Designing a nanobody against a putative nucleotidyltransferase from Clostridia

The target is a putative nucleotidyltransferase from Clostridia: MNYLSILKEFFKDRGDIIMAFLFGSVAKGKSMKESDIDIAVYFKKYDEKLVFKTWNDLEDLLKKDVDLVVLNIANATIAWEALRGKKIVVNDENFYLNYMLEVSREAEDFREVILDIYKMRQERRKINA

The starting nanobody, numbered sequentially along its chain: EVQLVESGGGLVQPGGSLRLSCAASGFTSKSSGAYWVRQAPGKGLEWVSEIESKTGTTKYPDSVKGRFTISRDNAKNTLYLQMNSLRPEDTAVYYCAKWFVKKNGVVRFYRGQGTLVTVSS

Modelled complex:
Amino acid sequence: MNYLSILKEFFKDRGDIIMAFLFGSVAKGKSMKESDIDIAVYFKKYDEKLVFKTWNDLEDLLKKDVDLVVLNIANATIAWEALRGKKIVVNDENFYLNYMLEVSREAEDFREVILDIYKMRQERRKINA
Amino acid sequence: EVQLVESGGGLVQPGGSLRLSCAASGFTSKSSGAYWVRQAPGKGLEWVSEIESKTGTTKYPDSVKGRFTISRDNAKNTLYLQMNSLRPEDTAVYYCAKWFVKKNGVVRFYRGQGTLVTVSS
């Protein structure tokens, strides 16, 4: 199943969405049969009922479990992972570029701190789980 | 395994009442909120009630306000929907749903298989 093509059609003409991305193992072509589909969405206005309806419609469409990342409230680490995925839709290019710059900066700062702590203690830690 | 199982649906006459139940199992963390939603044949999903986990605040759309009441029993891990003054337009499959906001901002939803409510003379 070509998830990206299906998702582009689903999000086509969605005026309530700034941008959406397909990421994770499915976006990399490494999905297992049972893998969840990771989708990230930035809504123009955060509304929990709109988020639920979007998630429900996506699960019905794809017939697979969907992990929905709401970029409006996501931390920088997961947001950066999503932004490096495949574009489904970008309805405001300037917003997207500014968001990408801010998220990438924040994600790098967090990663550097965790790496410094790990090196000092020589312990394994799960930081970007 | 995480499960939500709805029950209590059936056939009822207009003006009647039903109480739906949603048994939750396999959840290891407390949800951020819970919903009842419905889907009439050939129609999209419609929200009909919400309860927030922390505050217990309930919300309803105008179409059911005053007739439907969401409640929960945390000890039994069960969500309820009391439906009064039922109308033919309330005919639908009713689903319970739970949602979680994880620390990293990931939102996870779960929905049960549904229970059919038919309101007919």
């Amino acid at each position: 199943m070509n998830y990206l093509s299906i998702l582009k059609e689903f999000f086509k003409d969605r005026g309530d969405i700034i941008m959406a991305f397909l990421f994770g193992s499915v976006a990399k072509g490494k999905s297992m049969k049972e893998s969840d589909i990771d989708i990230a969405v930035y809504f123009k206005k955060y509304d929990e009922k709109l988020v639920f309806k979007t998630w429900n419609d996506l699960e019905d469409l794809l017939k697979k479990d969907v992990d929905l990342v709401v970029l409006n409230i996501a931390n920088a680490t997961i947001a950066w992972e999503a932004l490096r995925g495949k574009k489904i839709v970008v309805n405001d290019e300037n917003f997207y570029l500014n968001y990408m710059l801010e998220v990438s900066r924040e994600a790098e700062d967090f990663r550097e701190v965790i790496l410094d702590i790990y090196k000092m203690r020589q312990e394994r830690r799960k930081i970007n789980a | 395994e995480v499960q939500l199982v709805e029950s209590g649906g059936g056939l009822v006459q207009p003006g009647g009442s039903l109480r739906l139940s949603c048994a939750a199992s396999g959840f290891t963390s407390k949800s951020s909120g819970a919903y009842w939603v419905r889907q009439a044949p050939g129609k999209g999903l419609e929200w009909v009630s919400e309860i927030e986990s922390k505050t217990g605040t309930t919300k309803y759309p105008d179409s059911v306000k005053g007739r439907f009441t969401i409640s929960r029993d945390n000890a039994k891990n069960t969500l309820y929907l009391q439906m009064n003054s039922l109308r033919p337009e309330d005919t639908a499959v009713y689903y319970c749903a739970k949602w979680f906001v994880k620390k990293n901002g990931v939102v996870r939803f779960y929905r049960g298989q549904g229970t059919l409510v038919t309101v007919s003379s």

Every structure and binding outcome here is a computed prediction, and none has been measured in an experiment.

After V106R+F109A, how well does the nanobody bind? Both positions lie in its CDR3 loop, where V106 rests on target V69, and F109 on target V51, F52 and W55. The prediction is far better than before, and this design becomes the parent. R106 forms salt bridges with target D38 and D67 and lies against V69 and I78, while A109 still touches F52 and W55. Binder G105 also gains a backbone hydrogen bond to target V70. Pairing arginine with an acidic patch plausibly helps, although this design cannot divide the credit between the mutations.

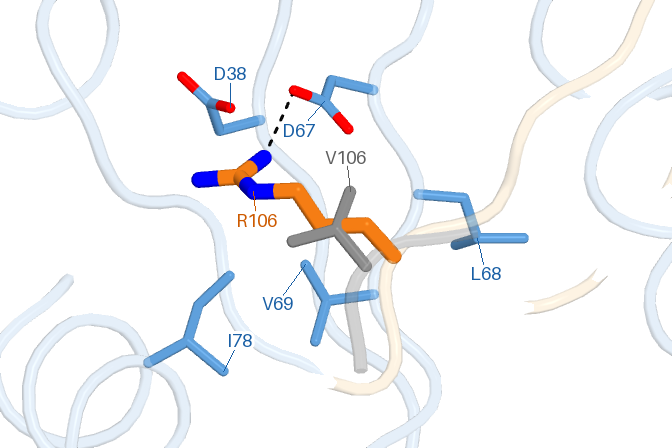
V106R is shown with target D38, D67, L68, V69 and I78, with the old side chain gray, the new one orange and target residues blue. Here and below, any dashes link polar atoms that lie close in one sampled model; the text goes by what most predictions agree on, which may be fewer bonds.

Should we expect E50Q, in CDR2, to leave binding intact or change it? The parent's E50 forms a salt bridge with target K49. Predicted binding changes for the worse, so the parent stays. Q50 hydrogen-bonds to target E48 instead, which apparently does not make up for the lost charge pair.

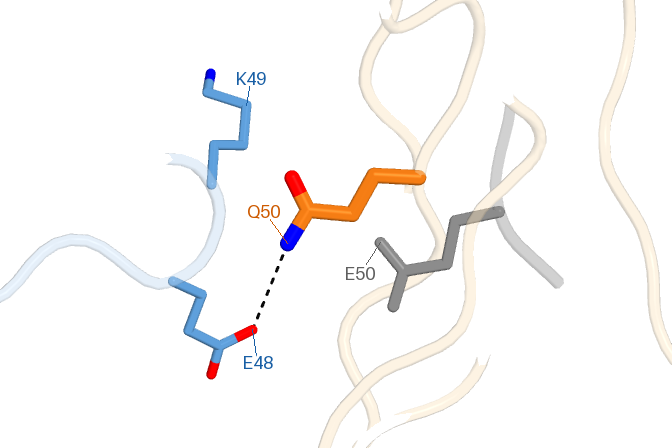
E50Q is shown beside target E48 and K49.

What does V101Y do to the strength of the complex? V101, in CDR3, sits against target V70 and I73. The mutation is predicted to weaken the complex greatly and is dropped. Y101 hydrogen-bonds to target Y46 and touches Y46, E48 and I73, but loses V70, and binder V107 stops packing against target L68. The large ring may disturb the loop's fit despite its new contacts.

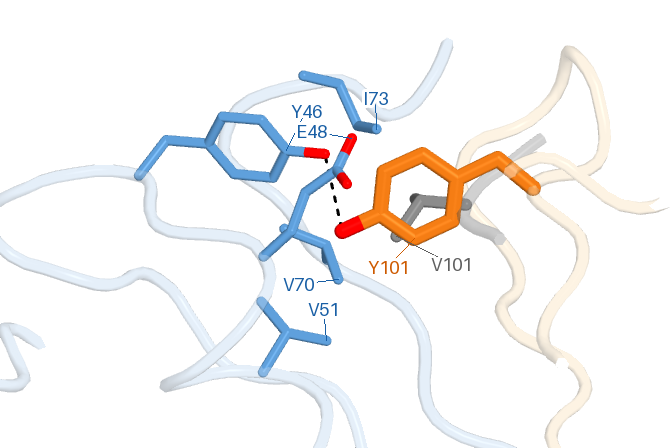
V101Y is shown among target Y46, E48, V51, V70 and I73.

Does A109V affect how the nanobody binds? A109 lies against the rings of target F52 and W55. It seems to: predicted binding weakens sharply, and alanine stays. The design has no reliable placement on the target, so its contacts are unknown. Since the larger phenylalanine fits here in the starting design, the trouble may be valine's branching next to the backbone more than its size.

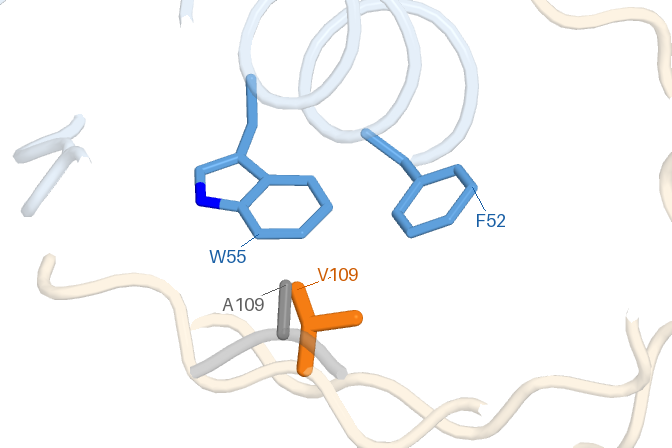
A109V is shown with target F52 and W55.

Does N104E render the nanobody less effective at binding? N104, in CDR3, makes a backbone-to-backbone hydrogen bond with target N75. Yes, it is predicted to be far less effective, and the parent stands. No dependable bound structure emerges. Glutamate could in principle make the same backbone bond, so asparagine may matter for the shape of the loop.

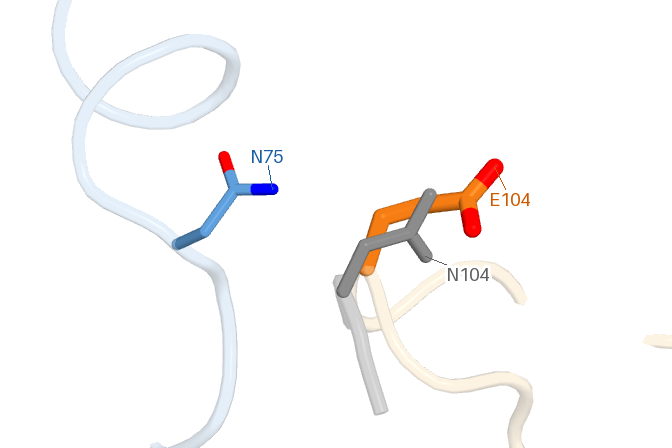
N104E is shown next to target N75.

Should we worry that V101Y+Y110V might wreck binding? In CDR3, V101 touches target V70 and I73, while Y110 only grazes target W55. Yes, binding is predicted to worsen greatly, and neither mutation is kept. The nanobody's position on the target is uncertain. V101Y is already very costly alone, so this says little about Y110V.

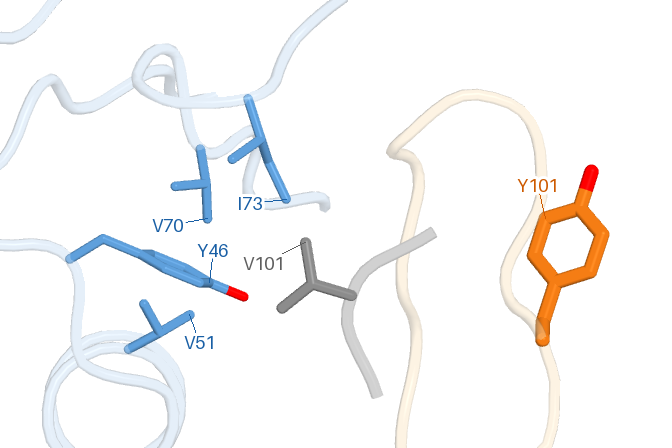
V101Y is laid onto the parent's pose, near target Y46, V51, V70 and I73.

After R106S, how well does the nanobody bind? R106 pairs with target D38 and D67 and leans on V69 and I78. Far less well than before, by the prediction, so arginine stays. The design finds no convincing binding arrangement. Serine has neither the charge nor the reach to engage the aspartates, which suggests that arginine is an important anchor in the parent.

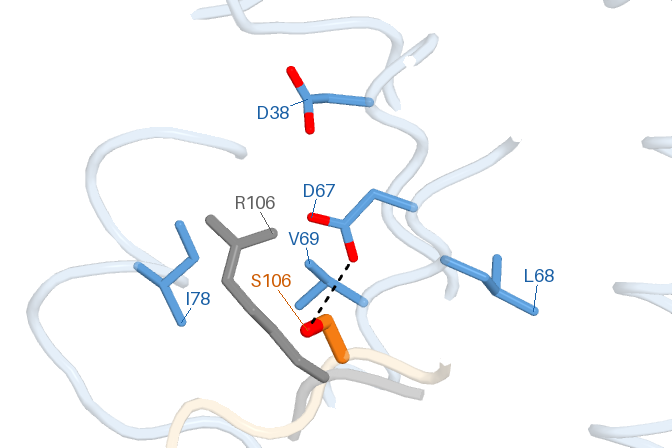
R106S is shown with target D38, D67, L68, V69 and I78.

Should we expect K103E+V107I, both in CDR3, to leave binding intact or change it? K103 brushes target I73, and V107 meets target L68 through both packing and a backbone hydrogen bond. Predicted binding changes much for the worse, and the pair is discarded. E103 still brushes I73, while I107 keeps its hold on L68 and adds target W55. These contacts do not explain the loss, and neither mutation can be singled out.

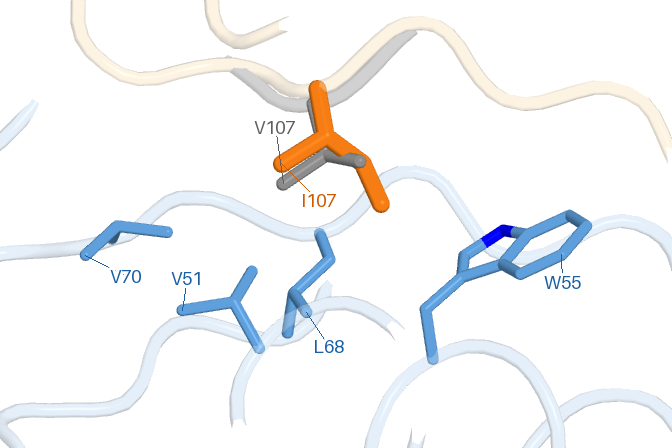
V107I is shown among target V51, W55, L68 and V70.

What does E50A do to the strength of the complex? It replaces the glutamate that pairs with target K49. The modelled complex weakens, and the parent is retained. A50 makes no lasting contact with the target. With glutamine and alanine both falling short, the negative charge is probably what this position contributes.

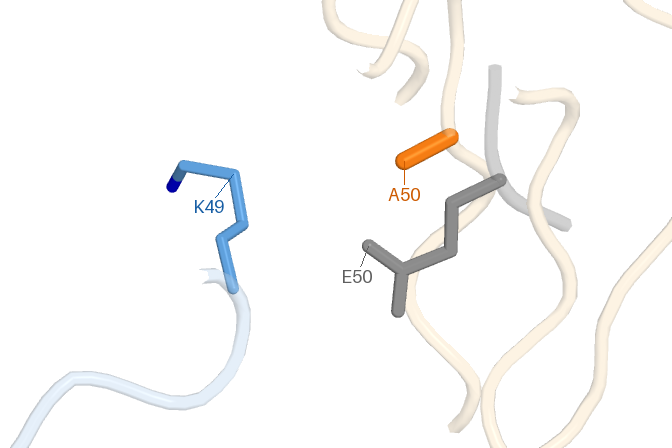
E50A is shown beside target K49.

Does E50R+V101A affect how the nanobody binds? E50 pairs with target K49, and V101 covers target V70 and I73. It seems to: predicted binding weakens greatly, and neither mutation is carried forward. R50 forms a salt bridge with target E48, A101 has no steady partner, and binder L45 loses its contact with target F52. Giving up the K49 pairing and shrinking a hydrophobic side chain may both contribute, but their shares cannot be separated.

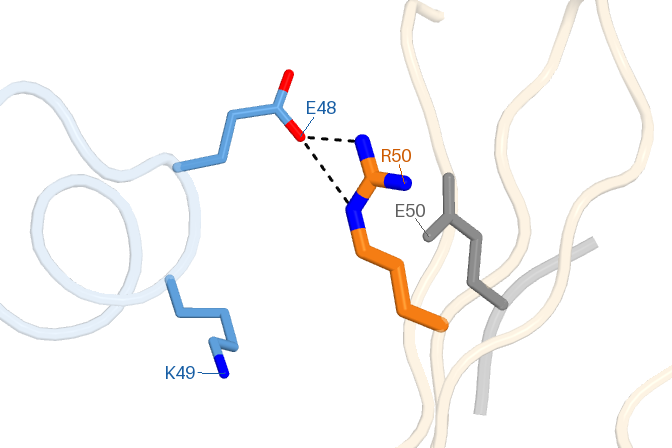
E50R is shown with target E48 and K49.

Does R108Y+Y110I render the nanobody less effective at binding? In the parent's CDR3, R108 holds no persistent target contact and Y110 only skims target W55. Yes, it is predicted to be far less effective, so the parent stays. There is no trustworthy bound structure, and the old contacts do not explain the drop. One or both residues may support the loop's shape, or the charge of R108 may suit the acidic target surface nearby.

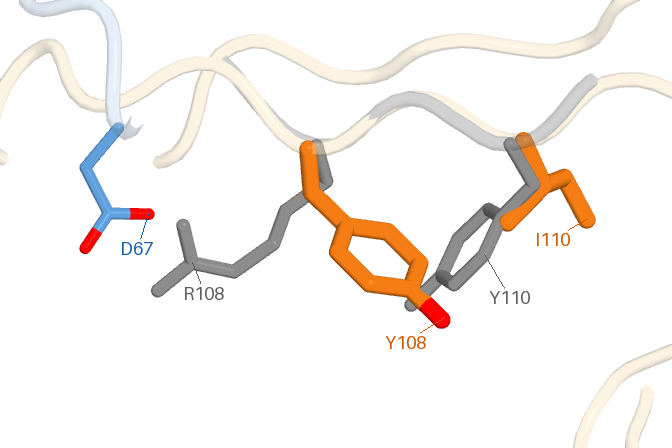
R108Y+Y110I is shown with target D67.

Should we worry that A109P might wreck binding? It replaces the alanine lying against target F52 and W55. Yes, binding is predicted to worsen greatly, and alanine is kept. P109 touches the same residues, so the contacts offer no explanation. Proline restricts the backbone and lacks an amide hydrogen, and like valine it may interfere with the conformation this stretch needs.

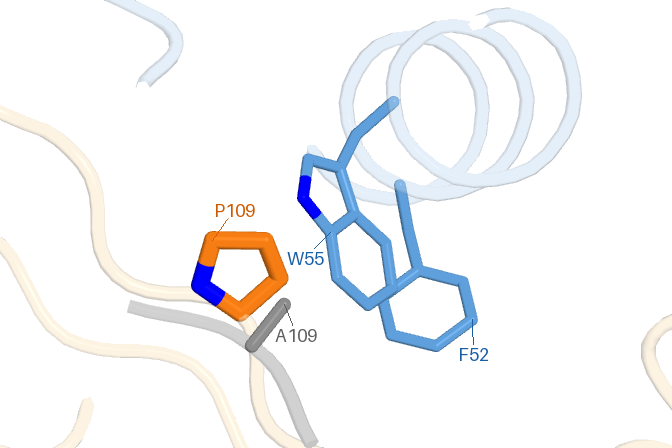
A109P is shown against target F52 and W55.

After V101I, how well does the nanobody bind? The parent's valine touches target V70 and I73. It is expected to bind better than before, and this design becomes the parent. I101 keeps those contacts and also reaches target Y46 and V51. Elsewhere, binder W99 gains contact with target K49, and binder R106 loses target V69. The extra carbon probably fills this hydrophobic patch more fully, without the bulk of tyrosine.

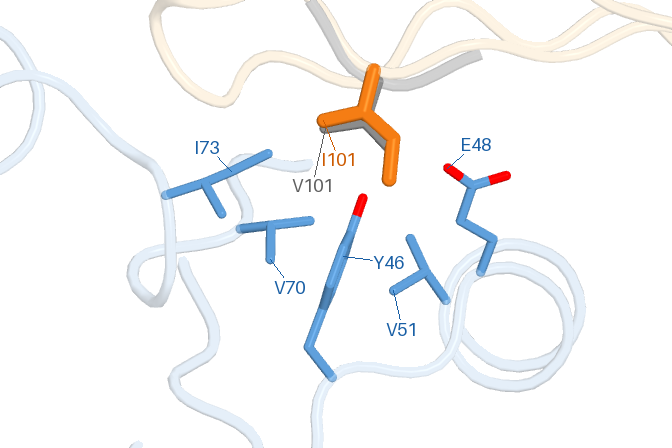
V101I is shown among target Y46, E48, V51, V70 and I73.

Should we expect I101W+K103Y to leave binding intact or change it? I101 nestles among target Y46, V51, V70 and I73, while K103 lightly touches target I73 and N75. Predicted binding changes much for the worse, and the parent is unchanged. The design cannot be placed reliably. Tryptophan may be too large at 101, as tyrosine seems to be, though K103Y could also be responsible.

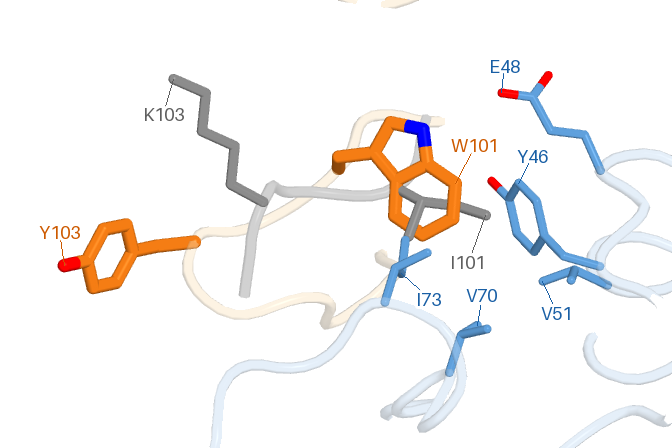
I101W+K103Y is shown with target Y46, E48, V51, V70 and I73.

What does W99V do to the strength of the complex? W99, in CDR3, lies against target K49 and F52. The mutation is predicted to strengthen the complex and joins the parent. V99 touches target E48 and F52. Binder Y35, in CDR1, now hydrogen-bonds to target E48 and rests on K49, while the binder's framework residue R111 shifts its packing from target W55 to F52. Removing the large ring probably gives Y35 room to reach the target helix.

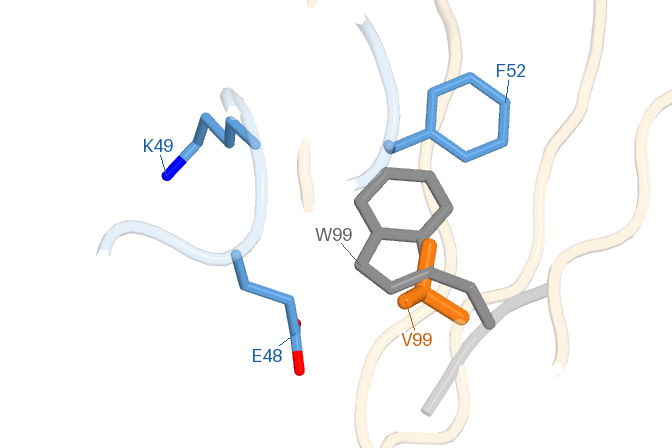
W99V is shown with target E48, K49 and F52.

Does N104L+R106W affect how the nanobody binds? N104 bonds to the backbone of target N75, and R106 pairs with target D38 and D67 while touching V69 and I78. It seems to: predicted binding weakens sharply, and both mutations are dropped. No well-defined complex emerges. Losing the salt bridges is a likely cause, in line with R106S, but N104E suggests that replacing the asparagine could be costly too.

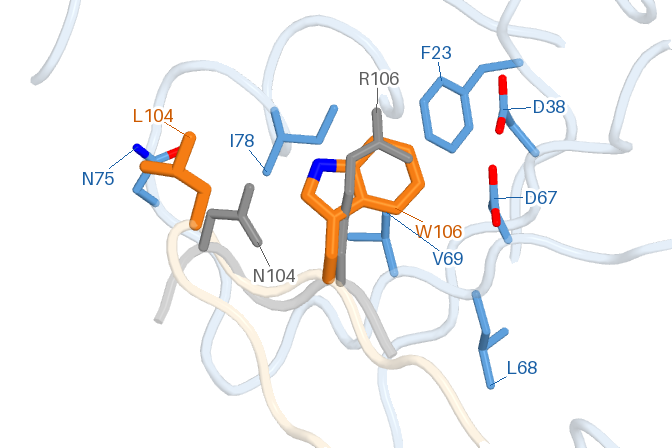
N104L+R106W is shown with target F23, D38, D67, L68, V69, N75 and I78.

Does N104V render the nanobody less effective at binding? The parent's N104 meets target N75 through a backbone hydrogen bond. Yes, it is predicted to be far less effective, and asparagine stays. V104 preserves that bond and also packs against N75, so the contacts do not account for the loss. Asparagine readily adopts turn conformations that valine, glutamate and leucine favor less, which could explain why every replacement tried here fares poorly.

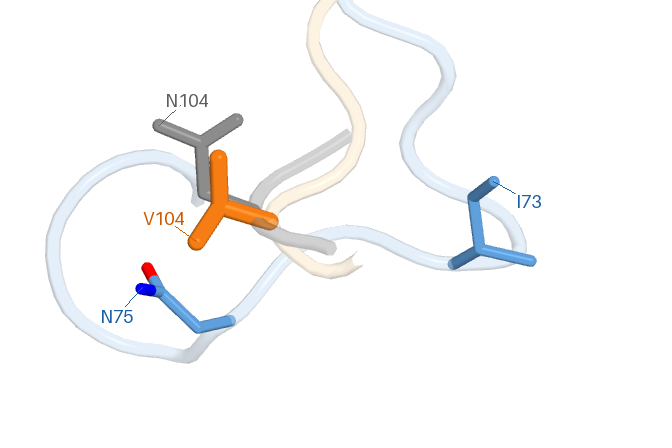
N104V is shown beside target I73 and N75.

The best design overall carries W99V+V101I+V106R+F109A and is predicted to bind far better than the starting nanobody, with a confidently modelled interface.

Its sequence is: EVQLVESGGGLVQPGGSLRLSCAASGFTSKSSGAYWVRQAPGKGLEWVSEIESKTGTTKYPDSVKGRFTISRDNAKNTLYLQMNSLRPEDTAVYYCAKVFIKKNGRVRAYRGQGTLVTVSS

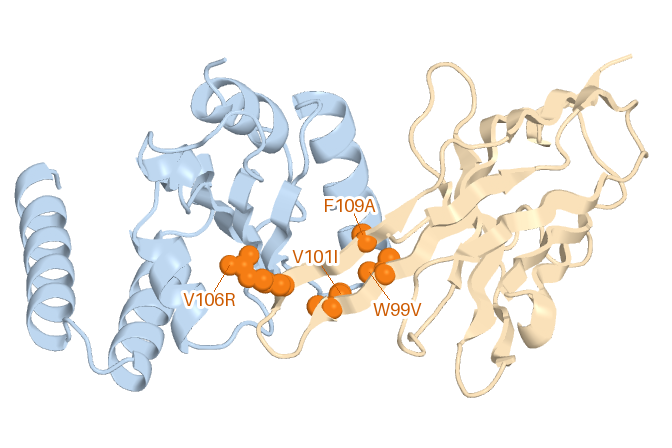
The whole final complex is shown with the target pale blue, the binder pale orange and the side chains that differ from the start as orange spheres.

Against this target, the predictions favor a CDR3 that pairs with the target's backbone, with binder N104, G105 and V107 hydrogen-bonded to target N75, V70 and L68 respectively. They also favor matched charges. Binder position 106 does best with arginine reaching target D38 and D67, and position 50 with glutamate facing target K49. In the final model, binder R108 and R111 add salt bridges to target D67 and D60 respectively.

For packing, the predictions favor modest, nonpolar side chains. Isoleucine suits binder position 101, against target Y46, V51 and I73. Valine at 99 appears to let binder Y35 reach target E48, and alanine at 109 fits against target F52 and W55. Target F52 is a hub, also touched by binder V37, L45, A97, V99 and R111.

The predictions argue against a large aromatic ring at binder position 101, valine or proline at 109, losing the charge at 50 or 106, and replacing N104. The pairs K103E+V107I and R108Y+Y110I are also disfavored, though the responsible mutation in each is unknown. Added contacts alone are a poor guide on this surface, since several designs gain them and are still predicted to bind far less well.